Interviewer: The target is a DUF6883 domain-containing protein from Methylobacterium.

Target sequence: MTDGFVAVTWVVEHAKITRYLLDLSHKEGGSKAKYLLALGFTPDDPETLASALVRHALAHMPGRHVDPPIGLRRVIFEGETETPDGRSLSICAVWELTTLTEIRLITVVPLTK

Starting nanobody, numbered sequentially: QVQLVESGGGLVQAGDSLRLSCAASGRTFSVFAMGWFRQAPGKERERVASILVGVRWIDYADSVKGRFTISRDNAKRTLYLQMNTLKPEDTAVYYCAARDYSYRTYWGQGTQVTVSS

A model of the two together, with the target as the first chain:
Amino acid sequence: MTDGFVAVTWVVEHAKITRYLLDLSHKEGGSKAKYLLALGFTPDDPETLASALVRHALAHMPGRHVDPPIGLRRVIFEGETETPDGRSLSICAVWELTTLTEIRLITVVPLTK
Amino acid sequence: QVQLVESGGGLVQAGDSLRLSCAASGRTFSVFAMGWFRQAPGKERERVASILVGVRWIDYADSVKGRFTISRDNAKRTLYLQMNTLKPEDTAVYYCAARDYSYRTYWGQGTQVTVSS
Repeated sequence: MTDGFVAVTWVVEHAKITRYLLDLSHKEGGSKAKYLLALGFTPDDPETLASALVRHALAHMPGRHVDPPIGLRRVIFEGETETPDGRSLSICAVWELTTLTEIRLITVVPLTK
Repeated sequence: QVQLVESGGGLVQAGDSLRLSCAASGRTFSVFAMGWFRQAPGKERERVASILVGVRWIDYADSVKGRFTISRDNAKRTLYLQMNTLKPEDTAVYYCAARDYSYRTYWGQGTQVTVSS
């Protein structure tokens, strides 16, 4: 008998990082980019942000599960995690369960005032 | 605390293929990223390809897209680089790298790849 959990594959699309979350000129993502660039993430090294977002999700398991009226179940992780340079990444990250074993990043919202 | 050992380098002719391997040992459970870098004489080390562990994320340098393929055997903790259609400009020392959740980077000793025309 297994221990009762299912391993998942985390999916973070390159364009989500480079053309949305770290793109100051993006119509909906520019303020997110301002926050994330100020924390030292750069488009030249997109995998560092991708891995920080997965680390953030793992640190805030099990997250808040939401079943929207249309679409797939979402998992929301809210809180802080440490950046590579020791600062604080404080975000609400929204992920979508695309299969039983796959979860995809939808968006990130800074938890700043 | 992560040891990386590369193998598979050598001398080949333009157009040939090579497969590099990188065996990881030690505290590999904390590794979230692995990759291949290369350094030609007189040049800075550059990323060739990288992969995230447990994440569907792979990056390639533009100069190798379509010719090189990175992959990882999770059970064996082994990273591979399949290099096809090799060119003289691919000549370099190739290094395996790993990064752990503390953002520490570990390097292998390097393996020489030489592509003659």

Designer: All structures and binding effects here are predicted by computation, not measured.

Interviewer: The first mutant changes binder Val55 to Ile and Tyr103 to Glu. The valine, in CDR2, touches target Trp10 and Val54; the tyrosine, in CDR3, touches target Arg55 and Pro84. Is complex formation favoured?

Designer: It is predicted to be disfavoured, with no reliable pose. Losing the aromatic ring may hurt, but either replacement could be responsible.

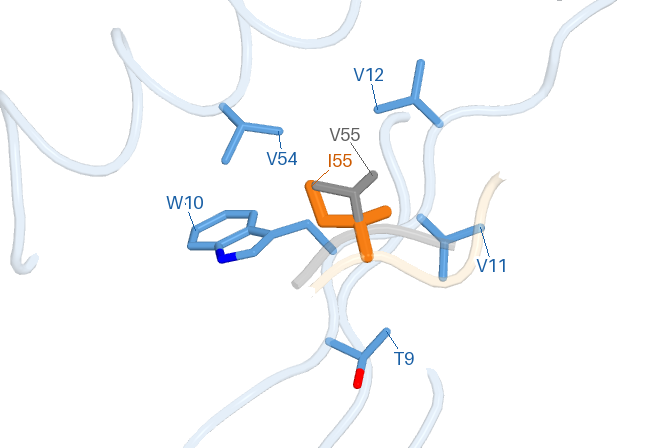
Val55 to Ile overlaid on the earlier pose near target Trp10 and Val54, with the old side chain gray, the new orange and the target blue. Here and below, any dashes link polar atoms that lie close in one sampled model; a bond that most other predictions lack is treated as absent in the text.

Interviewer: Should I prioritize Val55 to Pro, at that same contact?

Designer: No, predicted binding falls, and the pose is uncertain. Proline may distort the backbone where the neighbouring binder residues hydrogen-bond to target Trp10.

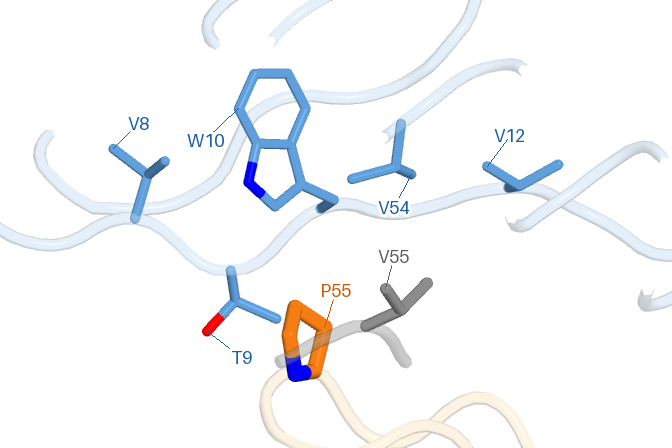
Val55 to Pro overlaid on the earlier pose near target Trp10 and Val54.

Interviewer: Binder Arg56 pairs backbones with target Trp10, touches Val11 and forms a salt bridge with Glu102; binder Arg99 grazes target Thr48. How does Arg56 to Leu with Arg99 to Gln compare?

Designer: It is predicted to bind worse than the start, without a dependable pose. Removing two positive charges probably suits this acidic surface poorly.

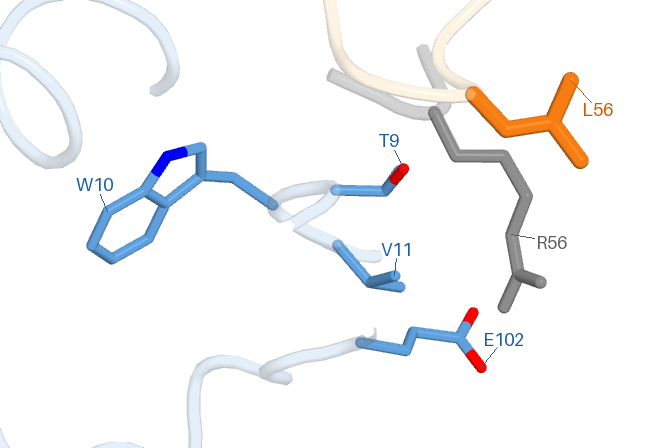
Arg56 to Leu overlaid on the earlier pose near target Val11 and Glu102.

Interviewer: Thr105, in CDR3, has no stable target contact. Does Thr105 to Arg make a better binder?

Designer: Yes, the prediction is better, making this the best design so far. Arg105 has no stable contact either, so the effect seems indirect. Binder Arg99 gains a salt bridge with target Asp45, and binder Tyr103 reaches target Thr48 and Glu82, although contacts with target Val54 and His14 are lost.

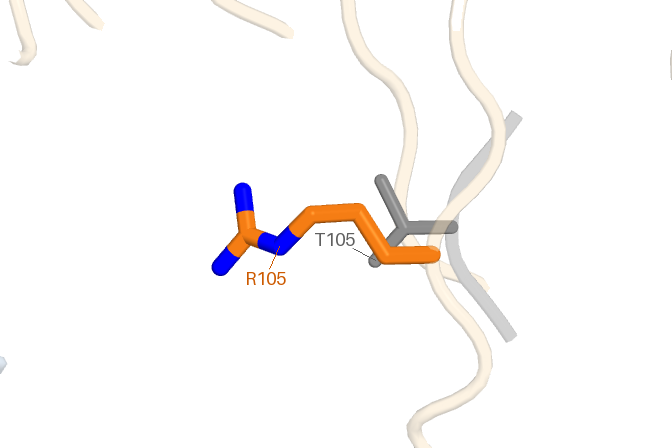
Thr105 to Arg, with no target residue close enough to draw.

Interviewer: Binder Trp57 sits among target Val12, His14, Ile17, Pro46, Glu47 and Ala50, while binder Tyr101 touches target Arg55. Does Trp57 to Phe with Tyr101 to Asn weaken the interaction?

Designer: No, it is predicted to tighten, and both replacements stay. Phe57 touches the same six residues, so a smaller ring seems sufficient for this largely hydrophobic pocket. Asn101 keeps a backbone hydrogen bond to target Arg55. Neither can be credited alone.

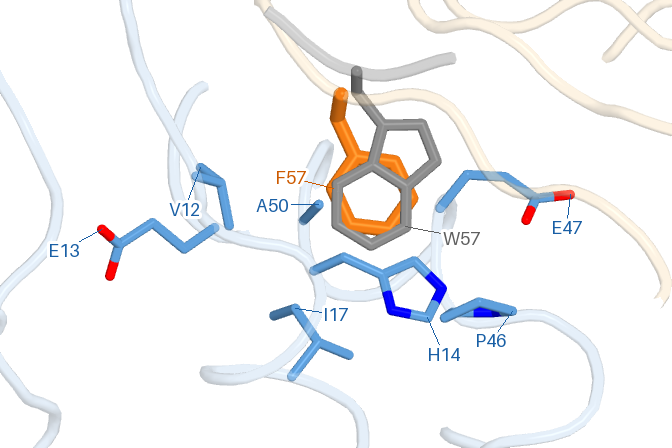
Trp57 to Phe among target Val12, His14, Ile17 and Pro46.

Interviewer: Will the target be bound less tightly after Phe57 to Tyr, in that pocket?

Designer: Yes, far less tightly in the prediction. Tyr57 loses target Ile17, and binder Ser50 loses its hydrogen bond to target Glu47. The added hydroxyl probably fits poorly among nonpolar side chains.

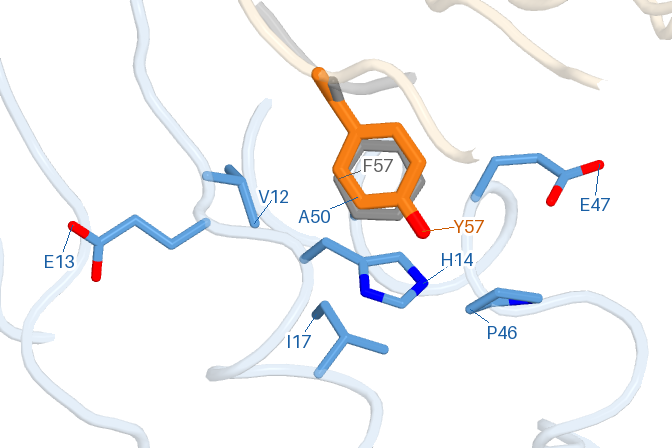
Phe57 to Tyr near target Ile17 and Glu47.

Interviewer: Binder Asp59 hydrogen-bonds to target His14, touches Pro46 and lies near the like-charged Glu47. Binder Arg105 now brushes target Asp45. Do Asp59 to Met and Arg105 to Lys favour the complex?

Designer: They are predicted to disfavour it strongly, and no clear pose emerges. Losing the histidine bond may outweigh any relief of repulsion, though the lysine could contribute.

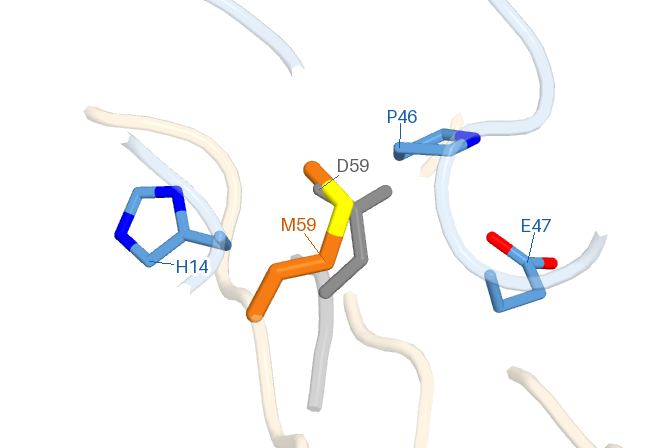
Asp59 to Met near target His14, Pro46 and Glu47.

Interviewer: Should I prioritize Leu52 to Thr with Phe57 to Leu? Leu52 lies against target Glu47, Ala50 and Ser51, beside the pocket Phe57 occupies.

Designer: No, predicted binding falls sharply. Thr52 keeps only target Glu47, and Leu57 loses target His14, Ile17 and Glu47. Despite new contacts elsewhere, both sites look underfilled.

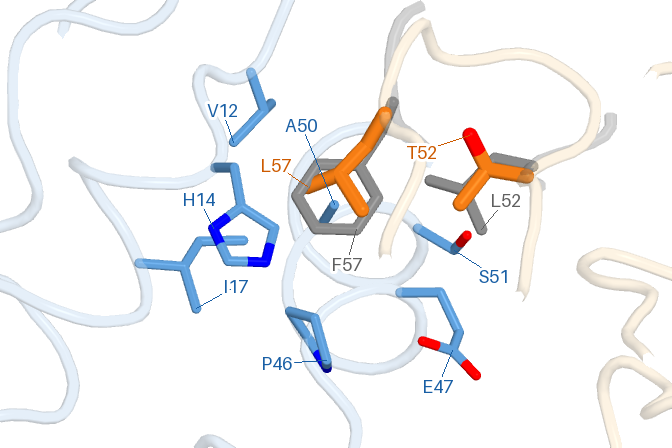
Leu52 to Thr and Phe57 to Leu near target Ile17, Ala50 and Ser51.

Interviewer: Binder Ser50 hydrogen-bonds to target Glu47. How does Ser50 to Glu, with Phe57 to Ile in the pocket, compare with the best design so far?

Designer: It is expected to bind far worse, and its placement is uncertain. Plausibly the two glutamates repel, and isoleucine cannot substitute for the ring.

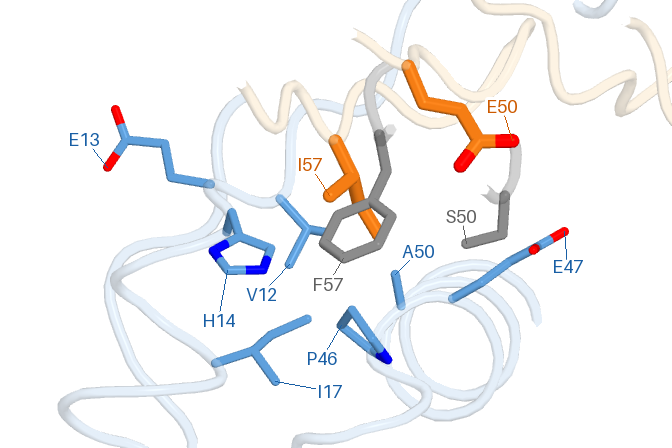
Ser50 to Glu and Phe57 to Ile near target Ile17 and Glu47.

Interviewer: Is Arg56 to Leu alone a better binder? The arginine now pairs backbones with target Trp10 and Val12, and still bridges to Glu102.

Designer: No, it is predicted to be poorer. Leu56 touches target Thr9 and Val11 and keeps the Trp10 bond, but loses the Val12 bond and the salt bridge. Hydrophobic contact apparently cannot compensate.

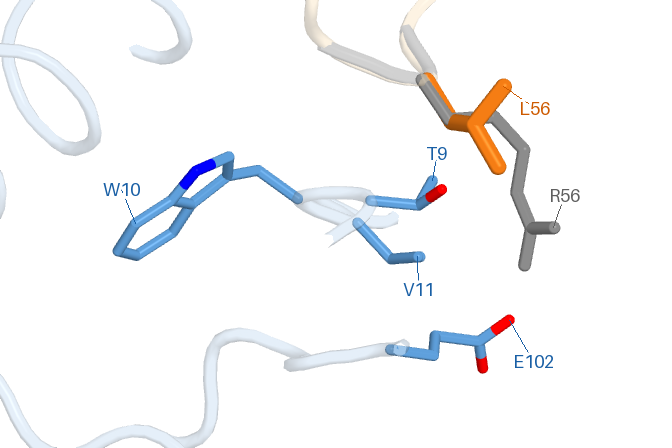
Arg56 to Leu near target Thr9, Val11 and Glu102.

Interviewer: Do Phe57 to Glu, in the pocket, and Arg105 to Tyr, beside target Asp45, weaken the interaction?

Designer: Yes, greatly, according to the prediction, which gives no trustworthy pose. Burying a negative charge near target Glu47 is probably costly, and a positive charge disappears too.

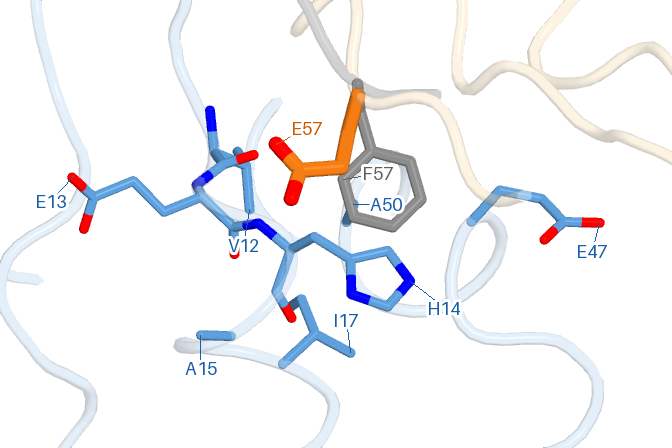
Phe57 to Glu overlaid on the earlier pose near target Ile17 and Glu47.

Interviewer: Binder Tyr103 touches target Thr48, Thr83 and Pro84 and hydrogen-bonds to Arg55. Is binding looser after Tyr103 to Phe, with Phe57 to Trp in the pocket?

Designer: Yes, predicted binding is much looser, with no settled pose. The starting design accommodates Trp57, so I suspect the missing tyrosine hydroxyl, but this mutant does not isolate it.

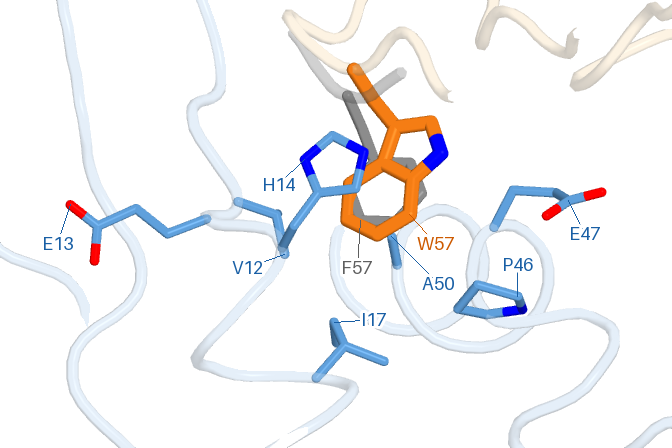
Phe57 to Trp among target Val12, His14, Ile17 and Pro46.

Interviewer: Binder Asn101 bonds through its backbone to target Arg55, and binder Arg105 skims target Asp45. Is the complex favoured by Asn101 to Glu with Arg105 to Lys?

Designer: It is computed to be disfavoured. Glu101 keeps the backbone bond but gains no salt bridge, and Lys105 makes no lasting contact. Binder Arg47 and Arg99 lose bonds to target Asp45 and Thr48 respectively, for reasons the contacts leave unclear.

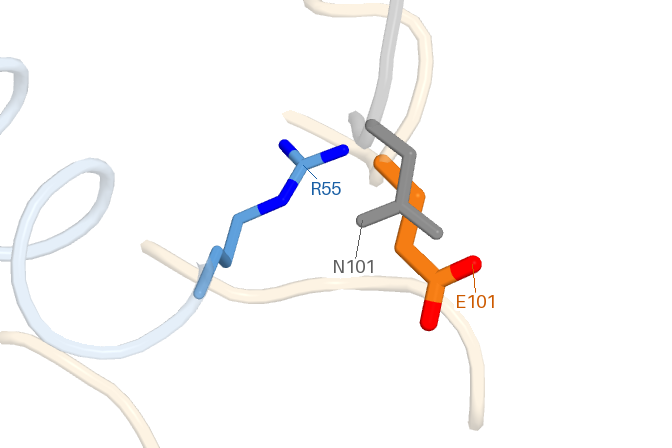
Asn101 to Glu beside target Arg55.

Interviewer: Phe32, in CDR1, rests on target Ser51. Should I prioritize Phe32 to Ile with Arg56 to Tyr, at the bridge to target Glu102?

Designer: No, predicted binding drops steeply, without a credible pose. Tyrosine cannot form that salt bridge, and isoleucine may cover the target helix less well.

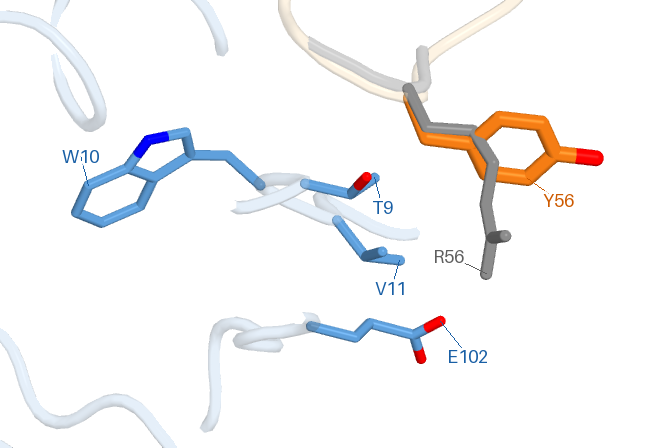
Arg56 to Tyr near target Val11 and Glu102.

Interviewer: Binder Leu52 still touches target Glu47, Ala50 and Ser51, while binder Ile58 just grazes target His14. How does Leu52 to Asn with Ile58 to Gln compare?

Designer: It is predicted to bind far better and becomes the best design so far. Asn52 hydrogen-bonds to target Ser51 and the backbone of Glu47, while Gln58 remains peripheral. An amide seems to suit this polar part of the helix, making bonds that Thr52 does not, although Gln58 may also help.

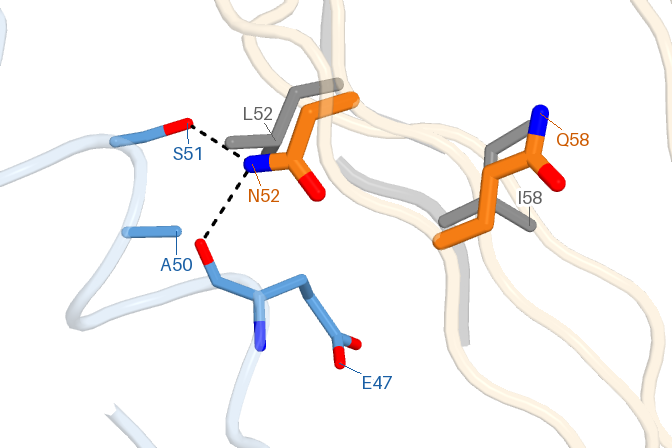
Leu52 to Asn and Ile58 to Gln, with target Glu47, Ala50 and Ser51.

Interviewer: Binder Phe32 now touches target Thr48 and Ser51, and binder Gly54 lightly contacts target Trp10 and Val54. Does Phe32 to Trp with Gly54 to Asn give a better binder?

Designer: Yes, it is predicted to be better, and both carry forward. Trp32 spans target Ser51, Ala52 and Arg55, while Asn54 hydrogen-bonds to that serine's side chain and backbone. Wider coverage and added bonds could each contribute.

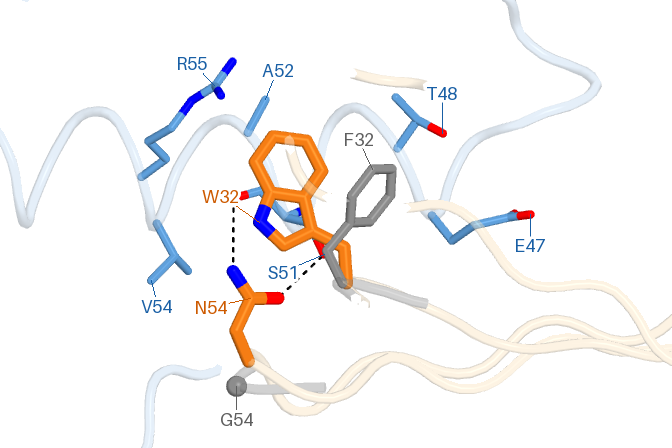
Phe32 to Trp and Gly54 to Asn near target Ser51, Ala52 and Arg55.

Interviewer: Binder Phe57 still fills its pocket. Binder Tyr103 now touches target Phe41, Thr48, Ala52, Thr83 and Pro84, and hydrogen-bonds to Arg55 and the Glu82 backbone. Do Phe57 to Tyr and Tyr103 to Glu weaken the interaction?

Designer: Yes, the predicted weakening is large, and the pose is unreliable. Tyr57 is already unfavourable alone, and glutamate probably cannot replace such a well-surrounded ring.

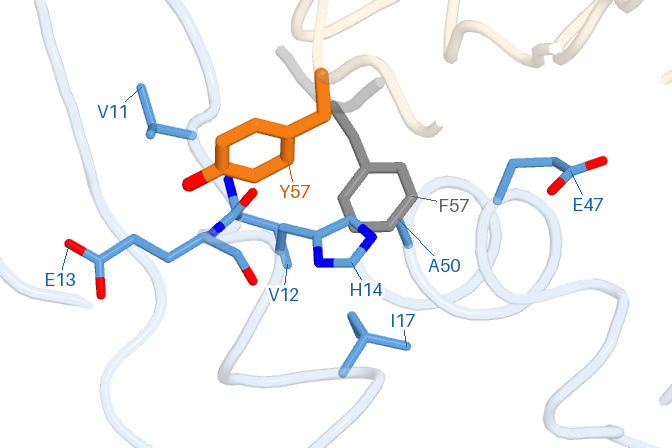
Phe57 to Tyr overlaid on the earlier pose near target His14 and Ile17.

Interviewer: Which design is best overall?

Designer: The one combining Phe32 to Trp, Leu52 to Asn, Gly54 to Asn, Trp57 to Phe, Ile58 to Gln, Tyr101 to Asn and Thr105 to Arg. It is predicted to bind far better than the start, with a confidently modelled interface.

Final sequence: QVQLVESGGGLVQAGDSLRLSCAASGRTFSVWAMGWFRQAPGKERERVASINVNVRFQDYADSVKGRFTISRDNAKRTLYLQMNTLKPEDTAVYYCAARDNSYRRYWGQGTQVTVSS

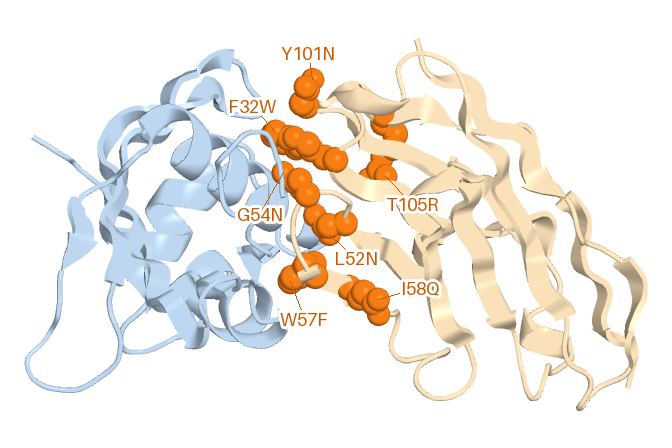
The final complex, with target pale blue, binder pale orange and changed side chains as orange spheres.

Interviewer: What does this target want from a binder?

Designer: The predictions favour two aromatic anchors: Phe57 in the pocket around target Ile17, and Tyr103 packed near target Pro84 with its hydroxyl intact. Along the target's strand, they favour Val55 for packing and Arg56 for the bridge to target Glu102. Around target Ser51, they favour hydrogen-bonding amides at binder positions 52 and 54 and a broad ring at 32, though these arrive in paired replacements.

The target's acidic Asp45 and Glu47 appear to suit arginines: binder Arg47, Arg99 and Arg105 all form salt bridges there in the final model. Binder Ser50 and Asp59 add hydrogen bonds to target Glu47 and His14.

The predictions argue against proline at binder position 55, losing the charge at 56 and adding a hydroxyl at 57. Less certainly, since other replacements accompany them, avoid aliphatic residues at 57 and glutamate at 50, 57, 101 or 103.